Engineer: How does a nanobody grip a surface where greasy side chains sit among charges of both signs and exposed backbone? The target is a LuxR-family regulatory protein from Thermoflexibacter ruber, possibly a single domain of it.

Target: MLNPANPLTKTEQRIFEVIGSGIISNKAIGNRLSISQHTVKNHKENIKQKLKLTTCQELLELAVQSKQFSPEEKTEE

Starting nanobody: QVQLQESGGGLVQPGGSLRLSCAASGSTSSILFMGWYRQPPGKQREWVATIASSGRTYYADSVKGRFAISRDNAKNTVYLQMNDLKPEDTAVYYCNAQDDDDDSWGQGTQVTVSS

Computed backbone of the complex, before any changes:
């Protein structure tokens, strides 16, 4: 599952959470969060690097799993 | 551009089943994910299920075990088999197609689960 010391920035976390609701396209994420799709693209690359993922499918899978398994508050795992 | 045409919605009794279809046309070769979302009355649109181009499937917890998403590549069509339907499944169901950059949406099909 996710690293308990979550390496993502606040913005990266918000993008990751949006992806966990099944939204992967840069345009849709950007519209949802009011940021440019170019900025989303850069953040998604950073998220993949930090979480050691290579594909958008891996990113979607992990984000969906994390949302279904997410802690209620700031508790670990 | 990708165009999506949904079908299969309707009125069904609790415990019943319904199968939704979503036919994709246009520039379909770049699609990475197709899926279903729903908007219950008075609520925000929520994710239901997704199928990746690899064939891998993903489900929201609320439908896992009751709904099954599948794809017919020859027809560029994605299906949502909905079993054991409950009143809380009542919603407008939307088909969605995404690549890394863009997404497309259908117009929606109404599903009503009521006695």
């Amino acid at each position: 599952m996710l690293n308990p010391a979550n390496p993502l920035t606040k913005t990266e976390q918000r993008i990751f959470e949006v992806i966990g609701s099944g939204i992967i396209s840069n345009k849709a994420i950007g519209n949802r969060l009011s940021i440019s799709q170019h900025t989303v693209k850069n953040h998604k690359e950073n998220i993949k690097q930090k979480l050691k993922l290579t594909t958008c499918q891996e990113l979607l899978e992990l984000a969906v799993q994390s949302k279904q398994f997410s802690p209620e508050e700031k508790t670990e795992e | 551009q990708v165009q999506l045409q949904e079908s299969g919605g309707g009125l069904v009794q609790p415990g019943g089943s319904l199968r939704l279809s979503c036919a994709a046309s246009g520039s379909t070769s770049s699609i990475l994910f197709m899926g279903w979302y729903r908007q219950p009355p008075g609520k925000q649109r929520e994710w239901v299920a997704t199928i990746a181009s690899s064939g891998r499937t993903y489900y929201a917890d609320s439908v896992k075990g009751r709904f099954a998403i599948s794809r017919d590549n020859a027809k560029n069509t994605v299906y949502l088999q909905m079993n054991d339907l409950k009143p809380e499944d009542t919603a407008v169901y939307y088909c969605n197609a995404q690549d890394d950059d863009d997404d497309s949406w259908g117009q929606g099909t109404q599903v009503t689960v009521s006695s």

Analyst: It has to cover the nonpolar atoms while finding partners for the polar groups it buries. Every structure and binding outcome here is computed, and none is measured. Numbering runs sequentially along each chain, not by an antibody scheme. Each variant is built on and compared with the baseline, the best design so far.

Engineer: Does Y59R, in CDR2, bring about stronger binding than the baseline's?

Analyst: No, predicted binding is about equal, so the baseline stays. Y59 only grazes target Q68. R59 hydrogen-bonds to it, but through its backbone, which needs no particular side chain.

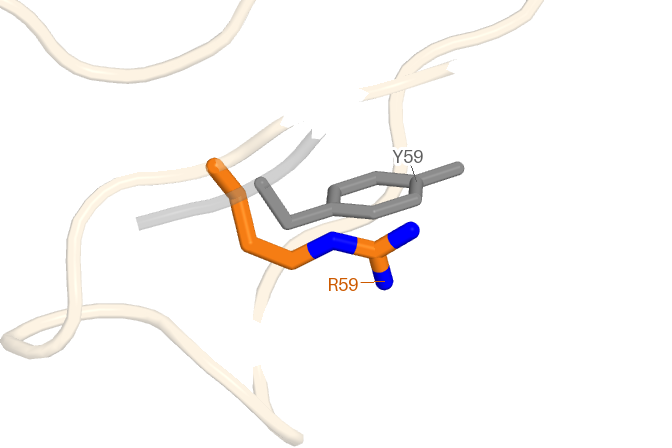
Y59R, with the old side chain gray and the new orange; target residues, blue in close-ups, are too distant to appear. The close-ups each come from a single predicted structure, whose polar contacts are dashed; the discussion ignores those that don't recur across predictions.

Engineer: Were the binder to carry Y58D next door, how would it fare?

Analyst: Likely worse. Y58 rests against target E61, while the variant has no reliable pose. Aspartate probably sacrifices that packing and puts one negative charge beside another.

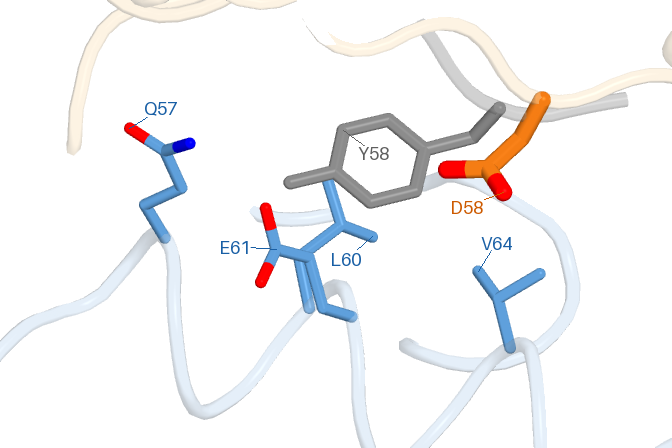
Y58D with target Q57, L60, E61 and V64.

Engineer: Say whether Q98E/D100E, in CDR3, raises binding.

Analyst: It doesn't; predicted binding falls. Q98 hydrogen-bonds to the target backbone at G22, I24 and S25, while D100 bonds to target N26 and salt-bridges K44. The variant's placement is uncertain. Glutamate lacks glutamine's hydrogen-bond donor, which may matter, but the swaps aren't separated.

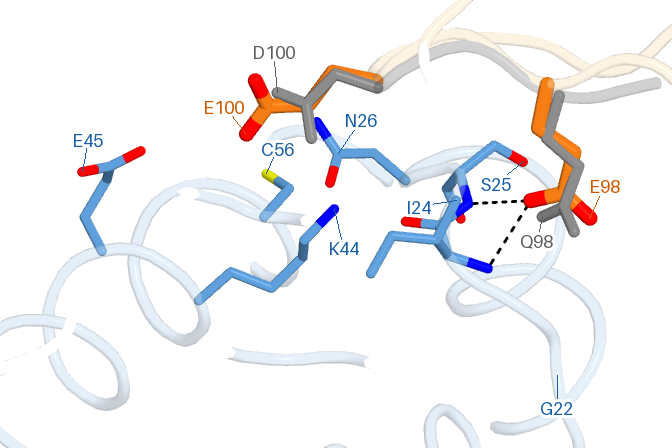
Q98E/D100E with target G22, I24, S25, N26 and K44.

Engineer: Might F33H, in CDR1, be expected to bind more poorly?

Analyst: Yes, poorer binding is expected. F33 sits against target I24, C56, Q57 and L60, a largely nonpolar patch. Histidine yields no dependable pose, plausibly because its ring is smaller and more polar.

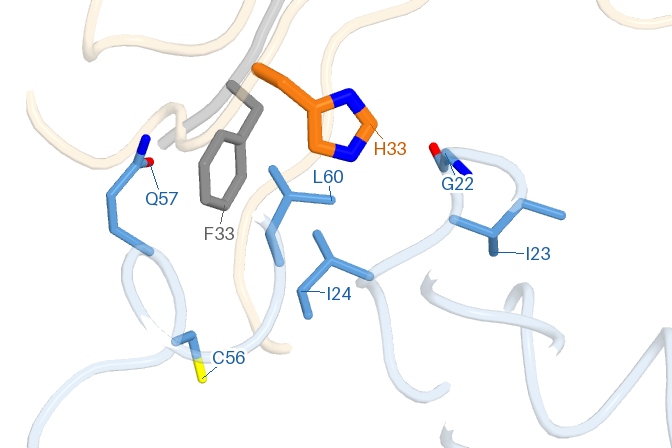
F33H with target I24, C56, Q57 and L60.

Engineer: Does Y58K/D102S strengthen binding?

Analyst: No, predicted binding weakens greatly, with no trustworthy pose. In the baseline, Y58 leans on target E61, and D102 in CDR3 skims target S25 and K27. Lysine could pair with E61 yet may be a poor substitute for a flat ring, though D102S could also contribute.

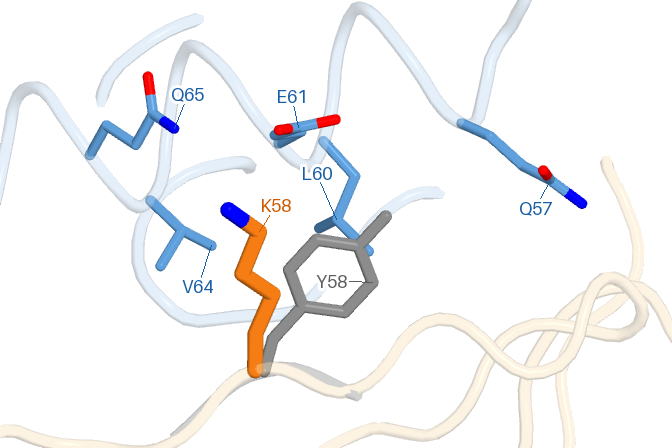
Y58K, laid onto the earlier design's pose, with target Q57, L60, E61 and V64.

Engineer: How would the binder fare with R56K/D101E?

Analyst: Likely better, and this becomes the baseline. In CDR2, K56 keeps arginine's salt bridge to target E61 and adds packing against it. In CDR3, E101 retains aspartate's hydrogen bonds to target N26 and K27. The same charges may fit better in these shapes, but neither swap earns the credit alone.

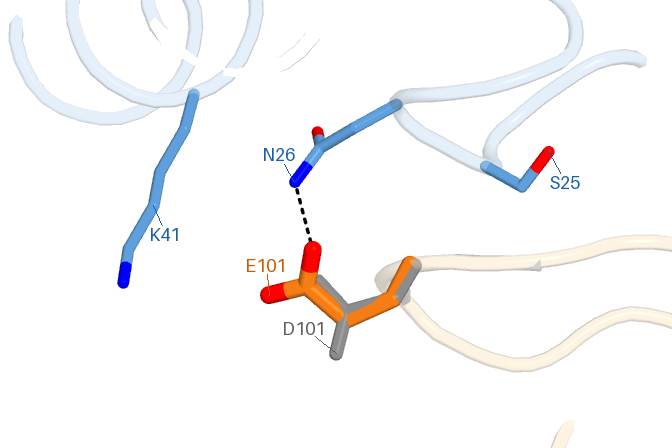
D101E with target S25, N26 and K41.

Engineer: Say whether Q98N/D100E improves binding.

Analyst: It does, by a large predicted margin, and both swaps carry forward. The shorter N98 gives up glutamine's bonds to the target backbone, and binder Y37 loses its packing with target I23. E100 keeps a backbone bond to target N26 and the K44 salt bridge, and now lies against K44 too. Binder D102 gains a salt bridge to target K27, and binder D103 a hydrogen bond to target S25, suggesting that the loop reseats. D100E also appears in the weaker Q98E/D100E, so its context seems to matter.

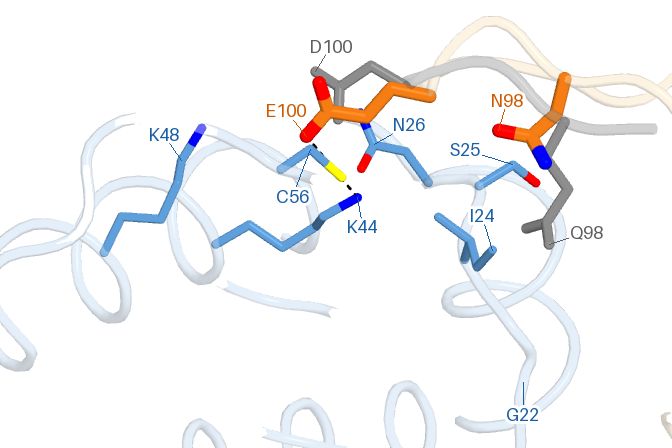
Q98N/D100E with target I24, S25, N26, K44 and C56.

Engineer: Might S54P, in CDR2, bind more poorly?

Analyst: Yes, weaker binding is expected. S54 hydrogen-bonds to target Q57, whereas proline has no hydroxyl and makes no lasting contact. Binder Y58 also loses its bond to Q57, so proline may shift the loop.

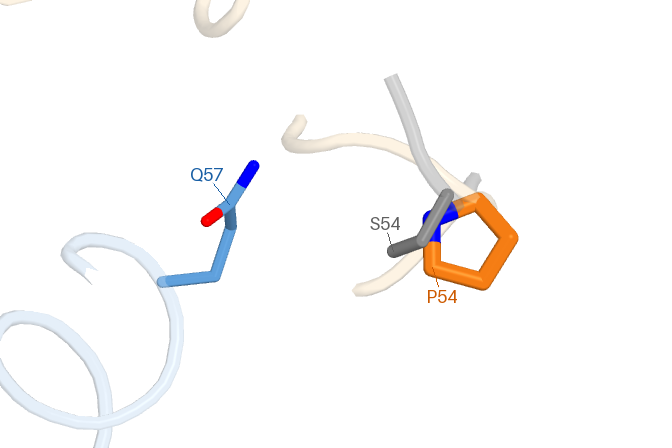
S54P with target Q57.

Engineer: Does F33K/A52P give stronger binding?

Analyst: No, modelled binding is far weaker, and no pose is convincing. Lysine would put a charge on the nonpolar patch that F33 covers. Proline might distort CDR2 where A52 touches target Q57. Either could be responsible.

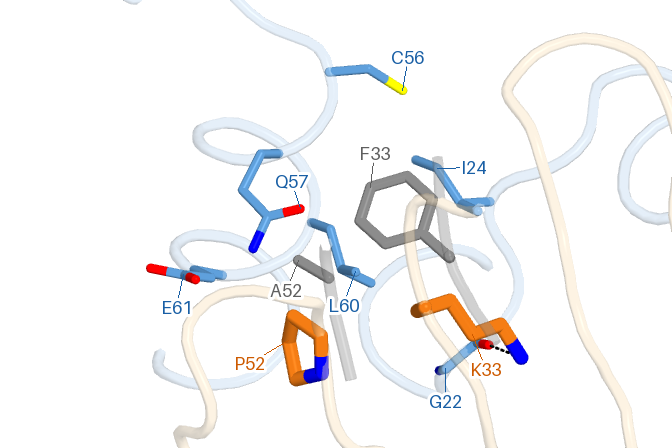
F33K/A52P with target I24, C56, Q57 and L60.

Engineer: Were CDR1 to carry L32K, how would the binder do?

Analyst: Likely better, making this the new baseline. Neither residue touches the target consistently. Elsewhere, binder E101 gains a hydrogen bond to target Q37, while binder E100 loses its packing and salt bridge with target K44. These contacts don't clearly explain the gain.

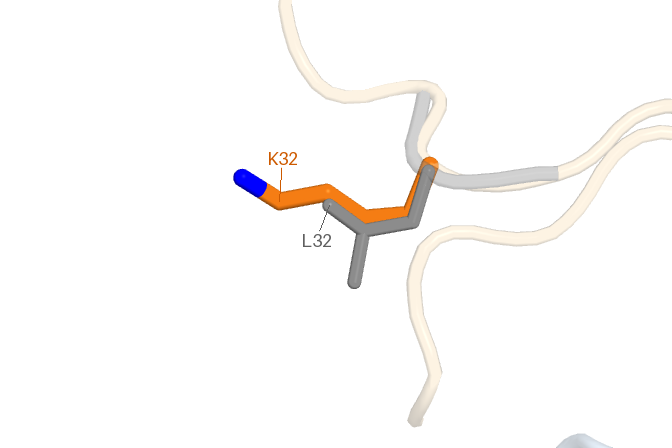
L32K, with no target residue near enough to draw.

Engineer: Say whether A52Q/Y59F raises binding.

Analyst: It doesn't; predicted binding drops sharply. Q52 still touches target Q57, and F59 keeps the backbone bond to target Q68 that Y59 makes in this baseline. However, binder S54 and Y58 lose their hydrogen bonds to Q57, and binder E101 its bond to target Q37. Crowding by the larger Q52 is plausible, but that swap isn't isolated.

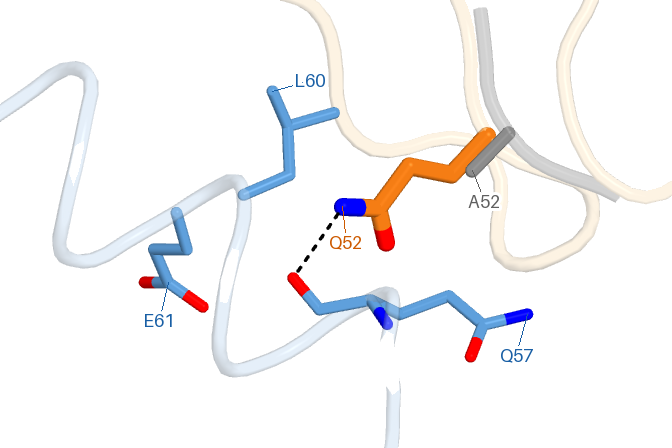
A52Q with target Q57, L60 and E61.

Engineer: Might the F33W variant bind less well?

Analyst: Yes, far poorer binding is expected. Tryptophan meets the same target residues as phenylalanine, I24, C56, Q57 and L60, so the contacts don't explain it. The larger ring may fit the space awkwardly.

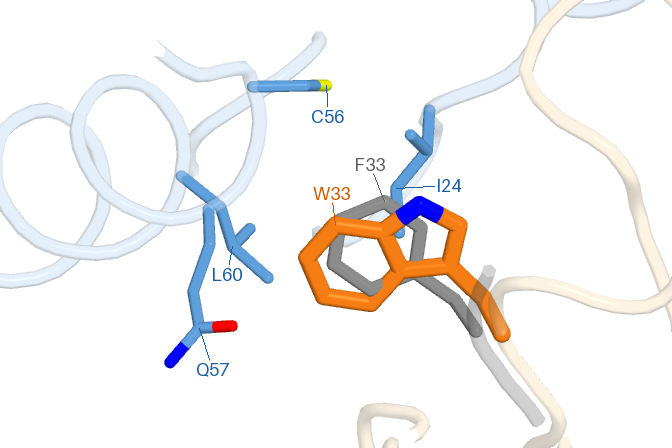
F33W with target I24, C56, Q57 and L60.

Engineer: Does D103F, in CDR3, tighten binding?

Analyst: No, computed binding weakens greatly. Phenylalanine trades a hydrogen bond to target S25 for packing against S25 and A28. Binder Y37 and N98 gain bonds to the target backbone, but binder E101 loses bonds to target N26 and K27. The new contacts apparently can't repay the disturbed polar network.

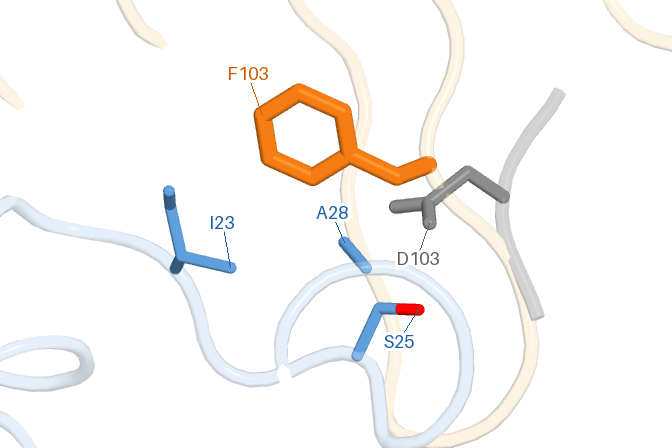
D103F with target I23, S25 and A28.

Engineer: How would a binder carrying Y58F/Y59I fare?

Analyst: Likely on par, so the baseline stands. F58 loses tyrosine's contacts with target Q57 but still covers L60 and E61, and I59 keeps the backbone bond to target Q68. The ring at 58 seems to matter more than its hydroxyl.

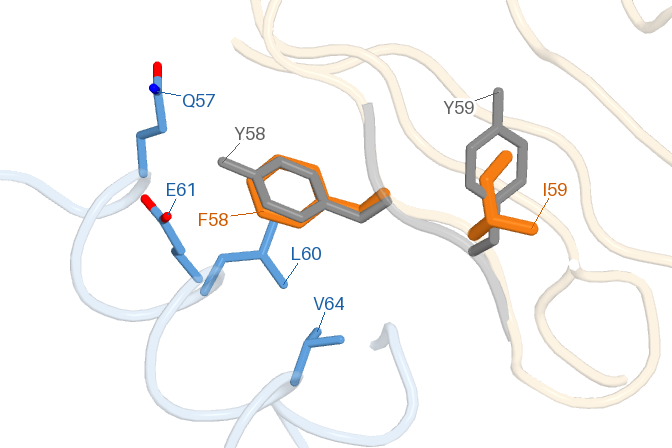
Y58F/Y59I with target Q57, L60, E61 and V64.

Engineer: Say whether F33Y/E100Q increases binding.

Analyst: It doesn't; predicted binding is much lower. Y33 hydrogen-bonds to the backbone of target Q57 but stops packing against C56 and Q57. Q100 keeps glutamate's contacts with target N26 and C56, while binder E101 loses its bond to target Q37. The added hydroxyl, the lost charge or both may be at fault.

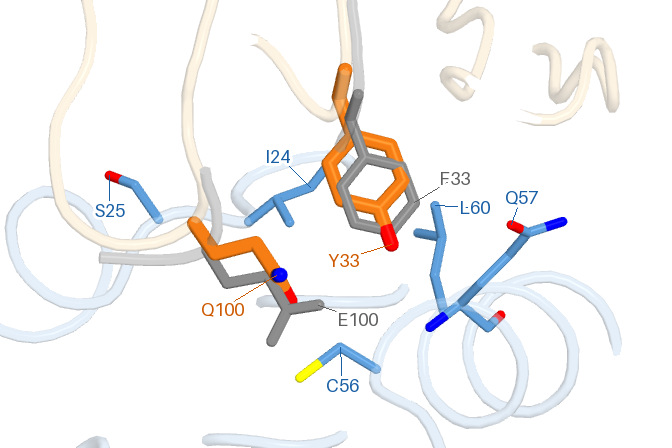
F33Y/E100Q with target I24, S25, C56, Q57 and L60.

Engineer: Might F33Y/D103P be expected to bind more poorly?

Analyst: Yes, much poorer binding is expected, with no reliable pose. Tyrosine would bring a hydroxyl to the nonpolar patch, and proline removes the carboxylate near target S25 while constraining CDR3. Their shares can't be separated.

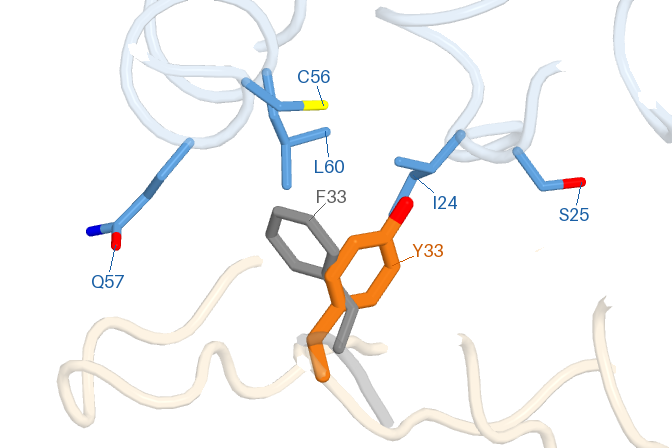
F33Y, laid onto the earlier design's pose, with target I24, C56, Q57 and L60.

Engineer: Which design comes out best overall?

Analyst: The one carrying L32K/R56K/Q98N/D100E/D101E. It is predicted to bind far better than the start, and its interface is modelled with confidence.

Final nanobody: QVQLQESGGGLVQPGGSLRLSCAASGSTSSIKFMGWYRQPPGKQREWVATIASSGKTYYADSVKGRFAISRDNAKNTVYLQMNDLKPEDTAVYYCNANDEEDDSWGQGTQVTVSS

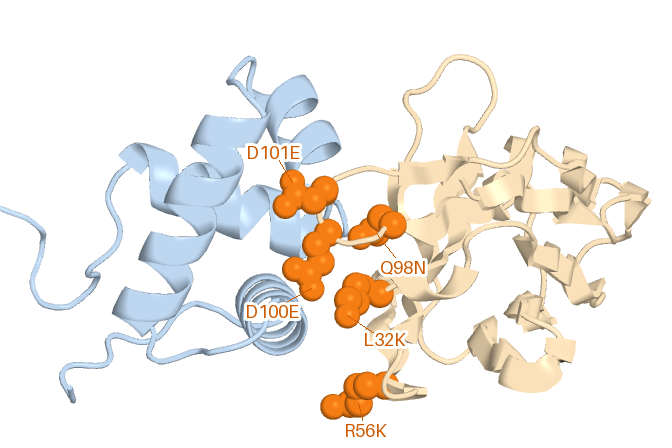
The final complex, with the target pale blue, the binder pale orange and side chains that differ from the start as orange spheres.

Engineer: What does this target want from a binder?

Analyst: The predictions favor phenylalanine at binder position 33, against target I24, C56, Q57 and L60. Histidine and tryptophan each do worse alone, as do pairs containing lysine or tyrosine. The binder's framework adds Y37, bonded to target G22, and W47, against target S21, G22 and V64, though no variant tests them.

In CDR2, they favor a small A52 and a hydrogen-bonding S54 beside target Q57, with a positive residue at 56 and an aromatic ring at 58 by target E61. Position 59 binds through its backbone and appears tolerant.

In CDR3, they favor N98 with the acidic run E100, E101, D102 and D103, facing target S25, N26, K27, Q37 and K41. Lysine at binder position 32 helps without steady contact. They disfavor variants with proline in these loops, a charge at 58, or bulk at 52 or 103, though several of those swaps appear only in pairs.